Shaping a nanobody against a bacterial serine protease

A proline, its side chain closed into a ring, sits between a glycine and an arginine in one loop of a bacterial serine protease. This protease is our target, and the binder is a nanobody whose three variable loops are CDR1, CDR2 and CDR3.

Target sequence: MSRLPPLLLLCLLPFASAAAEADKPSRADLQRVLERHGRSVVHVKGPRNAGPGVFVGSAGQVLTSVTPVGASFTGLNAATVEHDGKTLPARVVMASQDLQVAVLAAPDGAYPAAPVKVLRDGDSLDGRWLVGVLPAKKGQPARPVPARARAAQPPFYDVPLALPAGSPVFDAEGRLVAVVVKKHRRGCRVLPLSAVKVELASVDMP

Starting nanobody: QVQLQESGGGLVQAGGSLRLSCAASGNISSFVWMGWYRQAPGKEREFVAAIFSTGFTDYADSVKGRFTISRDNAKNTVYLQMNSLKPEDTAVYYCASSGRDYWGQGTQVTVSS

This is the structural model for those sequences.
């Protein structure tokens, strides 16, 4: 064997190469995200606009962009949430132009949600592998796609995957970590869940 | 099943007024909001105005100050009062609600210059 001995390769590479490969989503990781996305994603409708959103916890809180609703409707049943063929009224808990997101509350009940990841102080998504789900279109099914996040103007990150505003974004372990706040032609801007953790403190965490 | 019927469209000179009506076959107080939308030839349907069950109203910037949305729950009817009409307001106007996509057939508004 004129190549590297297995023992020498193991000693020289485990720090750098193993860490990089361990972070990259596997095929199984992508499929887990697709399943969790499919269960937890909703269609949010307001009078002006509509877009995706996601259940956060099982109690009916929905995270979405500010586009379907605005801050002037806080406290009102100003939106509807469609999930699994059912349409529910939703109260606007908060809407923030600065953060570009809204939190809604569906009626009391039990709702499907993915596990969440709330970043701790000092943690960053910069350079991390995230997973988004491209929506189904024209006979093509929804597809999970990995992409690396890059720091943008705080508290935002940019992801080179063009997702609609309100779309959920997952980490490689299949935990909900961020929401899309703005779509660009070549990517999107996302807000990590940690930026709305006061509003999320009332949501059951897995 | 709720059906919506728009009426009150027509031909009007620029600067004139029209009042549109949207009659519902069911109880409109059950909707979170009802709204007016319009579609000009070759363009996408766009938001015009909404009224919420709370009485709050919302308007597109292009119509704010000229159009007024209102409702009469006893008549199950939503109105759009359109004043100071411009040629750019020419479109088919549709009523819709927060429920399922209940679109009426629309009513044509034509504003001549």
């Amino acid at each position: 064997m004129s190549r590297l001995p297995p023992l020498l390769l193991l000693c020289l590479l485990p720090f750098a190469s193993a860490a990089a490969e361990a972070d990259k989503p596997s095929r199984a990781d992508l499929q887990r995200v697709l399943e969790r996305h499919g269960r937890s994603v909703v269609h949010v409708k307001g009078p002006r606009n509509a877009g995706p959103g996601v259940f956060v916890g099982s109690a009916g809180q929905v995270l979405t962009s500010v586009t379907p609703v605005g801050a002037s409707f806080t406290g009102l049943n100003a939106a509807t949430v469609e999930h699994d063929g059912k349409t529910l009224p939703a109260r606007v808990v908060m809407a923030s132009q600065d953060l570009q997101v809204a939190v809604l509350a569906a009626p009391d009940g039990a709702y499907p949600a993915a596990p969440v990841k709330v970043l701790r102080d000092g943690d960053s998504l910069d350079g991390r592998w995230l997973v988004g789900v491209l929506p189904a279109k024209k006979g093509q099914p929804a597809r999970p796609v990995p992409a690396r996040a890059r720091a943008a103007q705080p508290p935002f990150y940019d992801v080179p995957l063009a997702l609609p505003a309100g779309s959920p974004v997952f980490d490689a372990e299949g935990r909900l970590v961020a929401v899309v706040v703005k779509k660009h032609r070549r990517g999107c801007r996302v807000l990590p869940l940690s930026a709305v953790k006061v509003e999320l403190a009332s949501v059951d965490m897995p | 099943q709720v059906q919506l019927q728009e009426s009150g469209g027509g031909l009007v000179q620029a600067g004139g007024s029209l009042r549109l009506s949207c009659a519902a076959s069911g109880n409109i107080s059950s909707f979170v909001w009802m709204g007016w939308y319009r579609q000009a030839p070759g363009k996408e349907r766009e938001f015009v105005a909404a009224i919420f069950s709370t009485g709050f109203t919302d308007y597109a910037d292009s119509v704010k100050g000229r159009f007024t949305i209102s409702r009469d729950n006893a008549k199950n009817t939503v109105y759009l009062q359109m004043n100071s009409l411009k040629p750019e307001d020419t479109a088919v106007y549709y009523c819709a609600s927060s429920g399922r996509d209940y679109w009426g057939q629309g009513t044509q508004v034509t504003v001549s210059s």

All structures and binding effects here come from computation, and none is an experimental finding. Residues are numbered sequentially along each chain, without an antibody numbering scheme. Every swap is in the binder, and each mutant is compared with the template, the best design so far. The first template is the starting nanobody, which the model cannot place reliably on the target.

Swap in S97Y and S98L, and the binder ends up weaker in the prediction. Two small polar side chains in CDR3 give way to a bulky aromatic and a branched hydrocarbon. The mutant finds no dependable position either, so no contacts explain the loss.

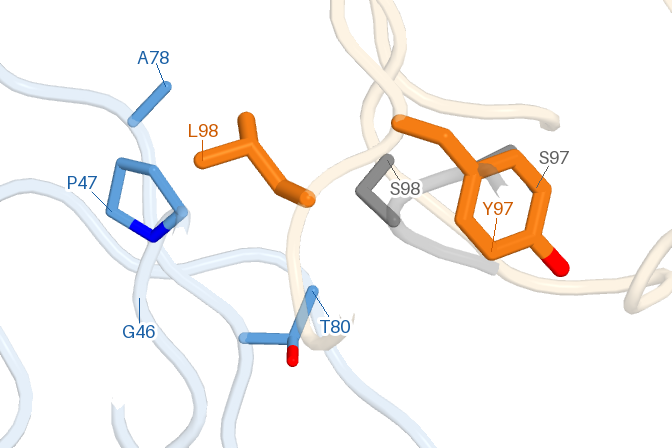
S97Y and S98L with target G46, P47, A78 and T80, with old side chains gray, new ones orange and target residues blue. Each close-up shows one of several predicted models, with close polar atoms joined by dashes; the text goes by what most predictions agree on, which may be fewer bonds.

Predicted affinity following F52R turns out lower. This CDR2 position trades a hydrophobic ring for a flexible, positively charged chain. Placement remains uncertain, although the result may mean that the ring is worth having.

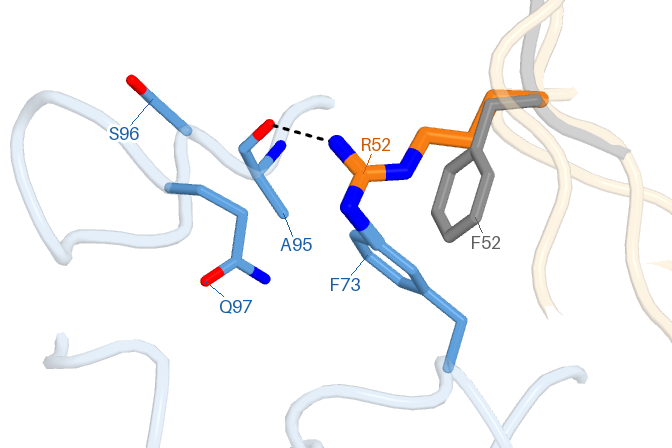
F52R with target F73, A95, S96 and Q97, the old binder laid onto the new pose.

With A50R and S98A, modelled binding deteriorates. The first swap puts a long cation where CDR2 had a methyl group, and the second removes a hydroxyl from CDR3. Neither can be blamed individually.

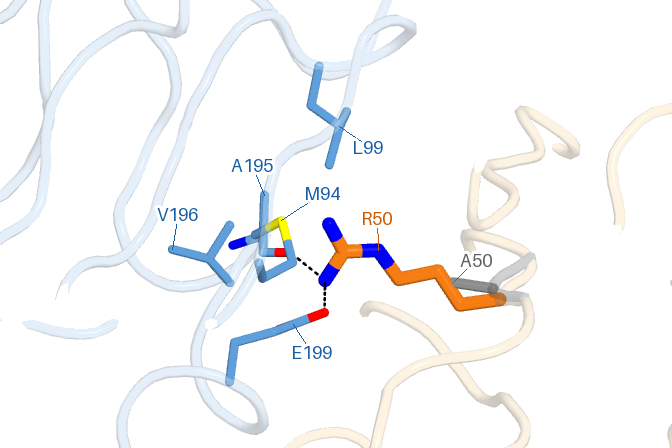
A50R with target M94, L99, A195, V196 and E199, the old binder laid onto the new pose.

Introducing W33S and T54Y decreases the computed affinity. CDR1 loses a large ring while CDR2 gains one, and moving aromatic bulk in this way leaves the binding site unresolved.

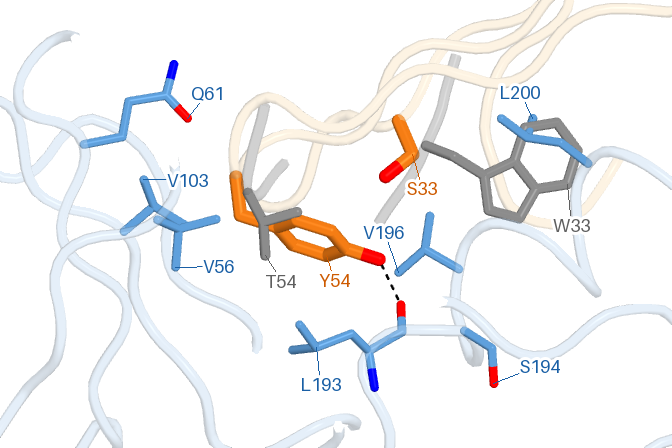
W33S and T54Y with target V56, Q61, V103 and L193, the old binder laid onto the new pose.

For D58E with S98N, the predicted consequence is a loss. The CDR2 acid grows by one methylene, and a CDR3 hydroxyl becomes an amide. Both swaps are chemically mild, and there is no trustworthy interface to show why they cost binding.

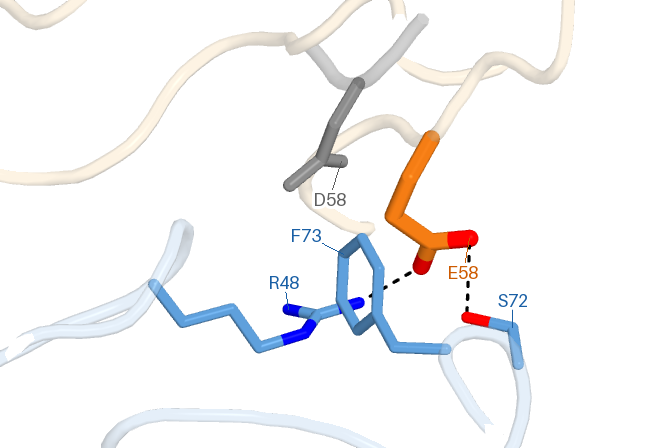
D58E with target R48, S72 and F73.

Our calculations indicate that F56N with D58R disfavors complex formation. CDR2 gives up a hydrophobic ring and has one of its charges reversed. Either could matter, but the unsettled complex cannot tell us which.

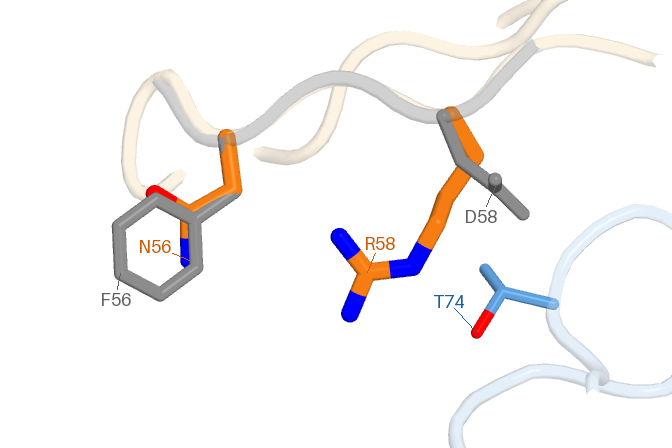
F56N and D58R with target T74, the old binder laid onto the new pose.

Swap in V32Y and T54V, and the model gives a weaker binder. A compact valine in CDR1 becomes a large phenol, while a CDR2 threonine keeps its shape but loses its hydroxyl. No well-defined contacts emerge.

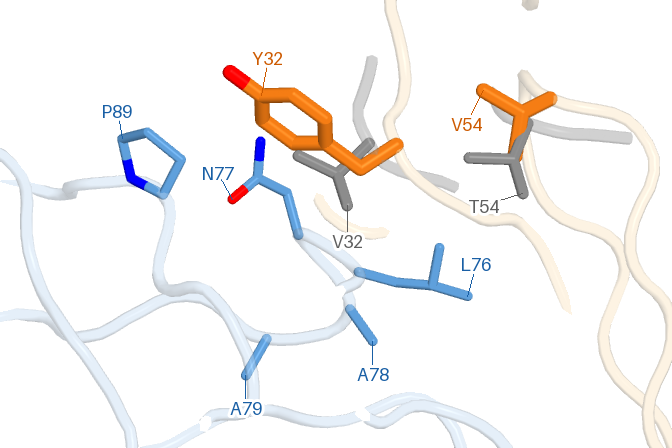
V32Y and T54V with target L76, N77, A78, A79 and P89.

Predicted affinity following S97T and D101E is about unchanged. Each CDR3 side chain gains one carbon and keeps its functional group. The pair seems tolerated but does not anchor the binder, and it is not carried forward.

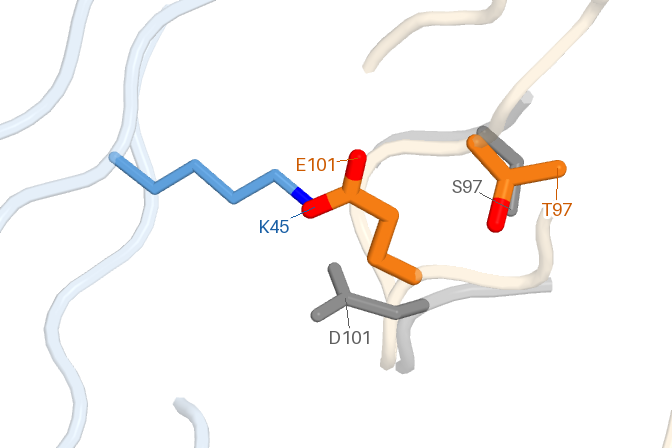
S97T and D101E with target K45.

With A50I and F56W, computed binding falls below that of the template. Both swaps enlarge hydrophobic side chains in CDR2. Such bulk generally helps only where there is room for it, and the placement is too doubtful to judge that.

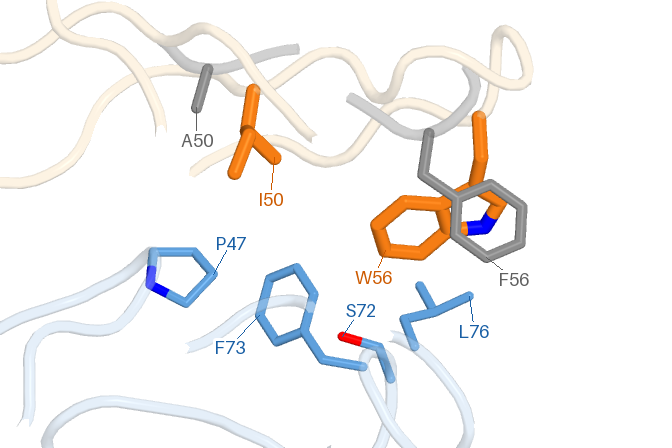
A50I and F56W with target P47, S72, F73 and L76.

Introducing D58Y and Y59A lowers the predicted affinity. In effect, a tyrosine moves back one place in CDR2 and an acid disappears. This is another losing mutant that alters D58, though again with a companion swap and no clear contacts.

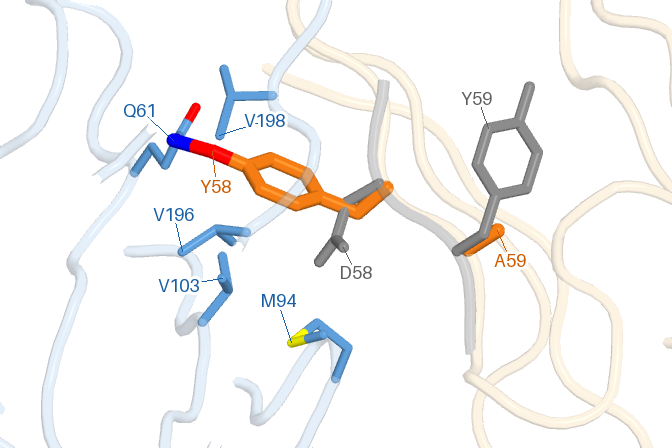
D58Y and Y59A with target Q61, M94, V103 and V196, the old binder laid onto the new pose.

For A50I alone, the modelled consequence is a loss. Isoleucine therefore does harm without F56W. Together with the mutant containing A50R, this suggests that position 50 prefers a small side chain, although no reliable structure shows a clash.

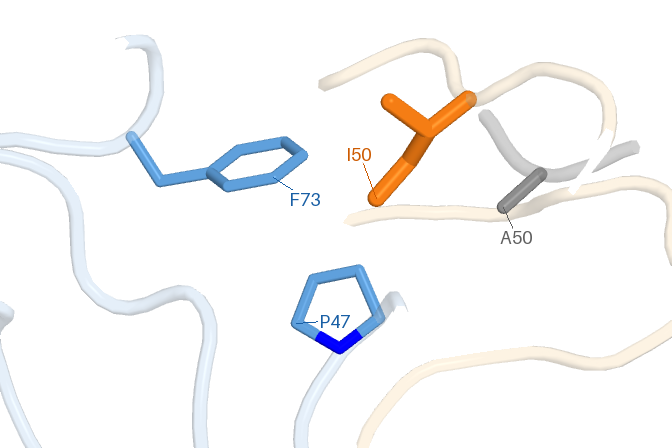
A50I with target P47 and F73.

Our calculations indicate that W33L with G99S disfavors the complex. Leucine keeps the CDR1 position hydrophobic but removes its flat face, and serine restricts a CDR3 backbone that glycine left flexible. The binder still has no definite seat, and the starting nanobody remains the template.

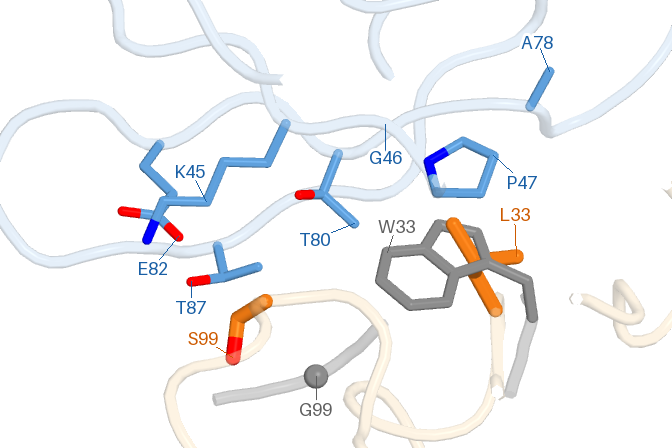
W33L and G99S with target K45, G46, P47, A78, T80, E82 and T87.

Swap in W33F and S98R, and the binder ends up stronger in the prediction. Both swaps enter the template, and the model now places the nanobody with confidence. In CDR1, F33 lies against target K45, G46 and P47. Glycine leaves the backbone exposed and proline offers a nonpolar ring, a surface well suited to a flat aromatic side chain. In CDR3, R98 only grazes target T87. These contacts make F33 the more obvious contributor, but neither swap is tested alone, so the credit belongs to the pair.

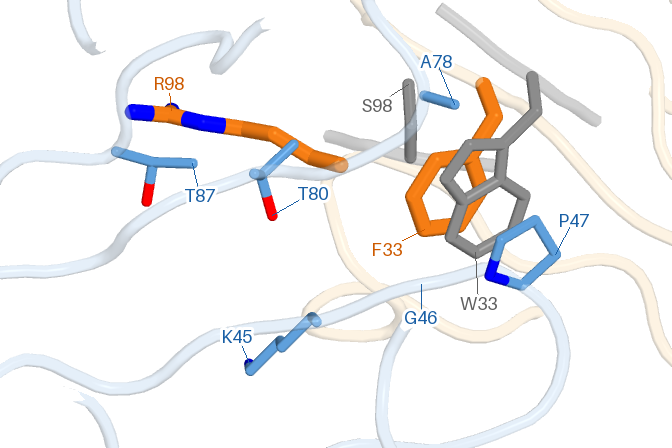
W33F and S98R with target K45, G46, P47, A78, T80 and T87.

Predicted affinity following D58E, now alone and on the new template, turns out far lower. In the template, binder D58 forms a salt bridge with target R48 and rests against target F73. With glutamate, the model loses track of where the whole nanobody sits. Since the charge is unchanged, the likely cause is geometry: one extra methylene may carry the carboxylate past its best position. The earlier loss with D58E and S98N is consistent with this, and aspartate stays.

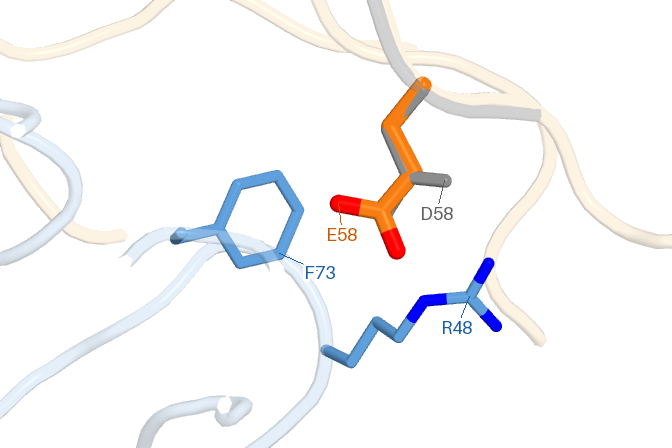
D58E with target R48 and F73, the mutant laid onto the earlier design's pose.

With V32F and F33Y, modelled binding deteriorates sharply. In the template, binder V32 nestles against target N77, A78, T80 and P89, while F33 covers the target's K45 to P47 stretch. The mutant has no dependable binding position. A ring at 32 may be too large, which would also fit the loss with V32Y, or the new hydroxyl at 33 may be buried without a partner. We cannot separate these possibilities, and both swaps are dropped.

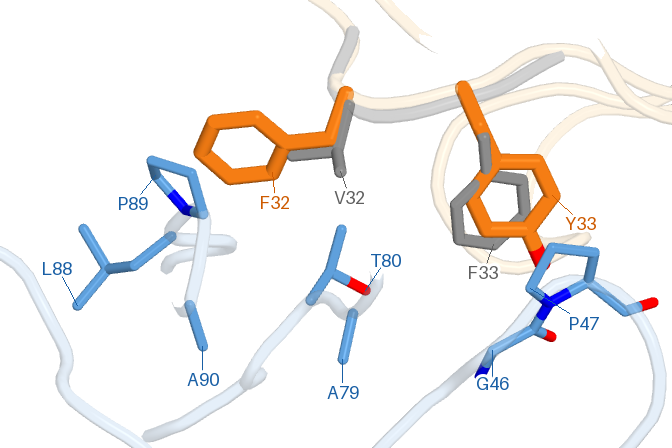
V32F and F33Y with target G46, P47, A79, T80 and P89, the mutant laid onto the earlier design's pose.

Introducing F52Y and Y59T increases the predicted affinity, and this mutant becomes the template. In CDR2, Y52 touches the same target residues as F52 did: P47, F73 and A78. An aromatic ring suits this nonpolar patch, which may be why the earlier F52R fared poorly. Binder position 59 hydrogen bonds to target R48 through its backbone, so the bond survives the change of side chain. Elsewhere, binder D58 loses its contact with target F73. The contacts do not explain the gain, and it cannot be assigned to either swap.

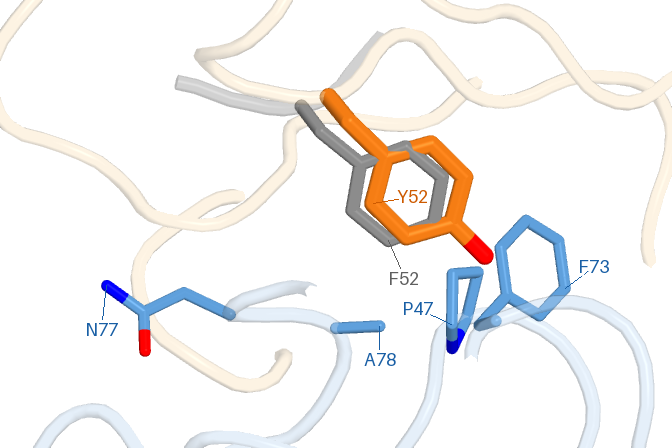
F52Y with target P47, F73, N77 and A78.

For R100D, the computed consequence is a large gain, and the swap is kept. In CDR3, R100 donated hydrogen bonds to the backbone of target G46 and N49, whereas D100 merely brushes target T87. The new contacts appear elsewhere. Binder R98 now hydrogen bonds to the backbone of target P47 and R48, and F33 extends its reach to target A79. Binder D101 loses a salt bridge with target K45, but also escapes the like charge of target E82.

A plausible reading is that the two arginines competed for the same target loop, and that removing one lets CDR3 rearrange so the other can engage. A residue can make good hydrogen bonds and still stand in the way of a better arrangement.

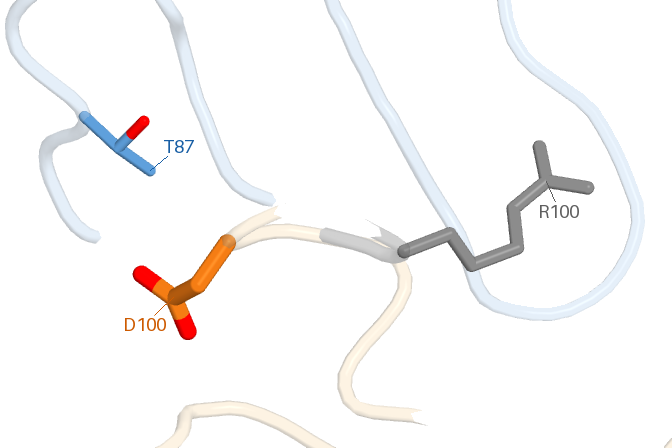
R100D with target T87, the old binder laid onto the new pose.

This last mutant is the best design overall. It carries W33F, F52Y, Y59T, S98R and R100D, has a confidently modelled interface, and is predicted to bind far better than the starting nanobody.

Final nanobody: QVQLQESGGGLVQAGGSLRLSCAASGNISSFVFMGWYRQAPGKEREFVAAIYSTGFTDTADSVKGRFTISRDNAKNTVYLQMNSLKPEDTAVYYCASRGDDYWGQGTQVTVSS

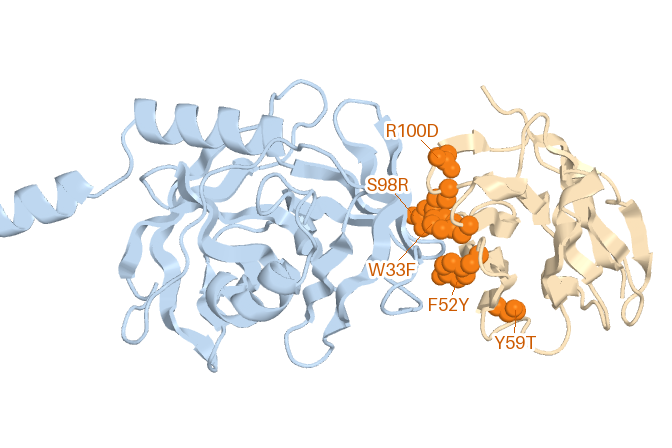
The final complex, with the target pale blue, the binder pale orange and side chains that differ from the start as orange spheres.

The predictions favor a binder that encloses target P47. Binder F33, A50, Y52 and the framework residue F47 all press against it, while framework Y37 hydrogen bonds to its backbone. The preferred side chains are phenylalanine at 33, something small at 50 and an aromatic ring at 52. Beside this cluster, binder F56 joins Y52 on target F73, and a compact valine at 32 fits against target N77, A78, T80 and P89.

For polar contacts, the predictions favor a short acid at binder position 58 to pair with target R48, and an arginine at 98 to bond with the backbone of target P47 and R48, with aspartate preferred over a second arginine at 100. The backbones of binder T59, R98 and G99 add hydrogen bonds to target R48, K45 and T80, respectively. The clearest things to avoid are a longer acid at 58, isoleucine at 50 and arginine at 52. Rings at 32 and replacements for the ring at 56 are also suspect, though they are only tested alongside other swaps.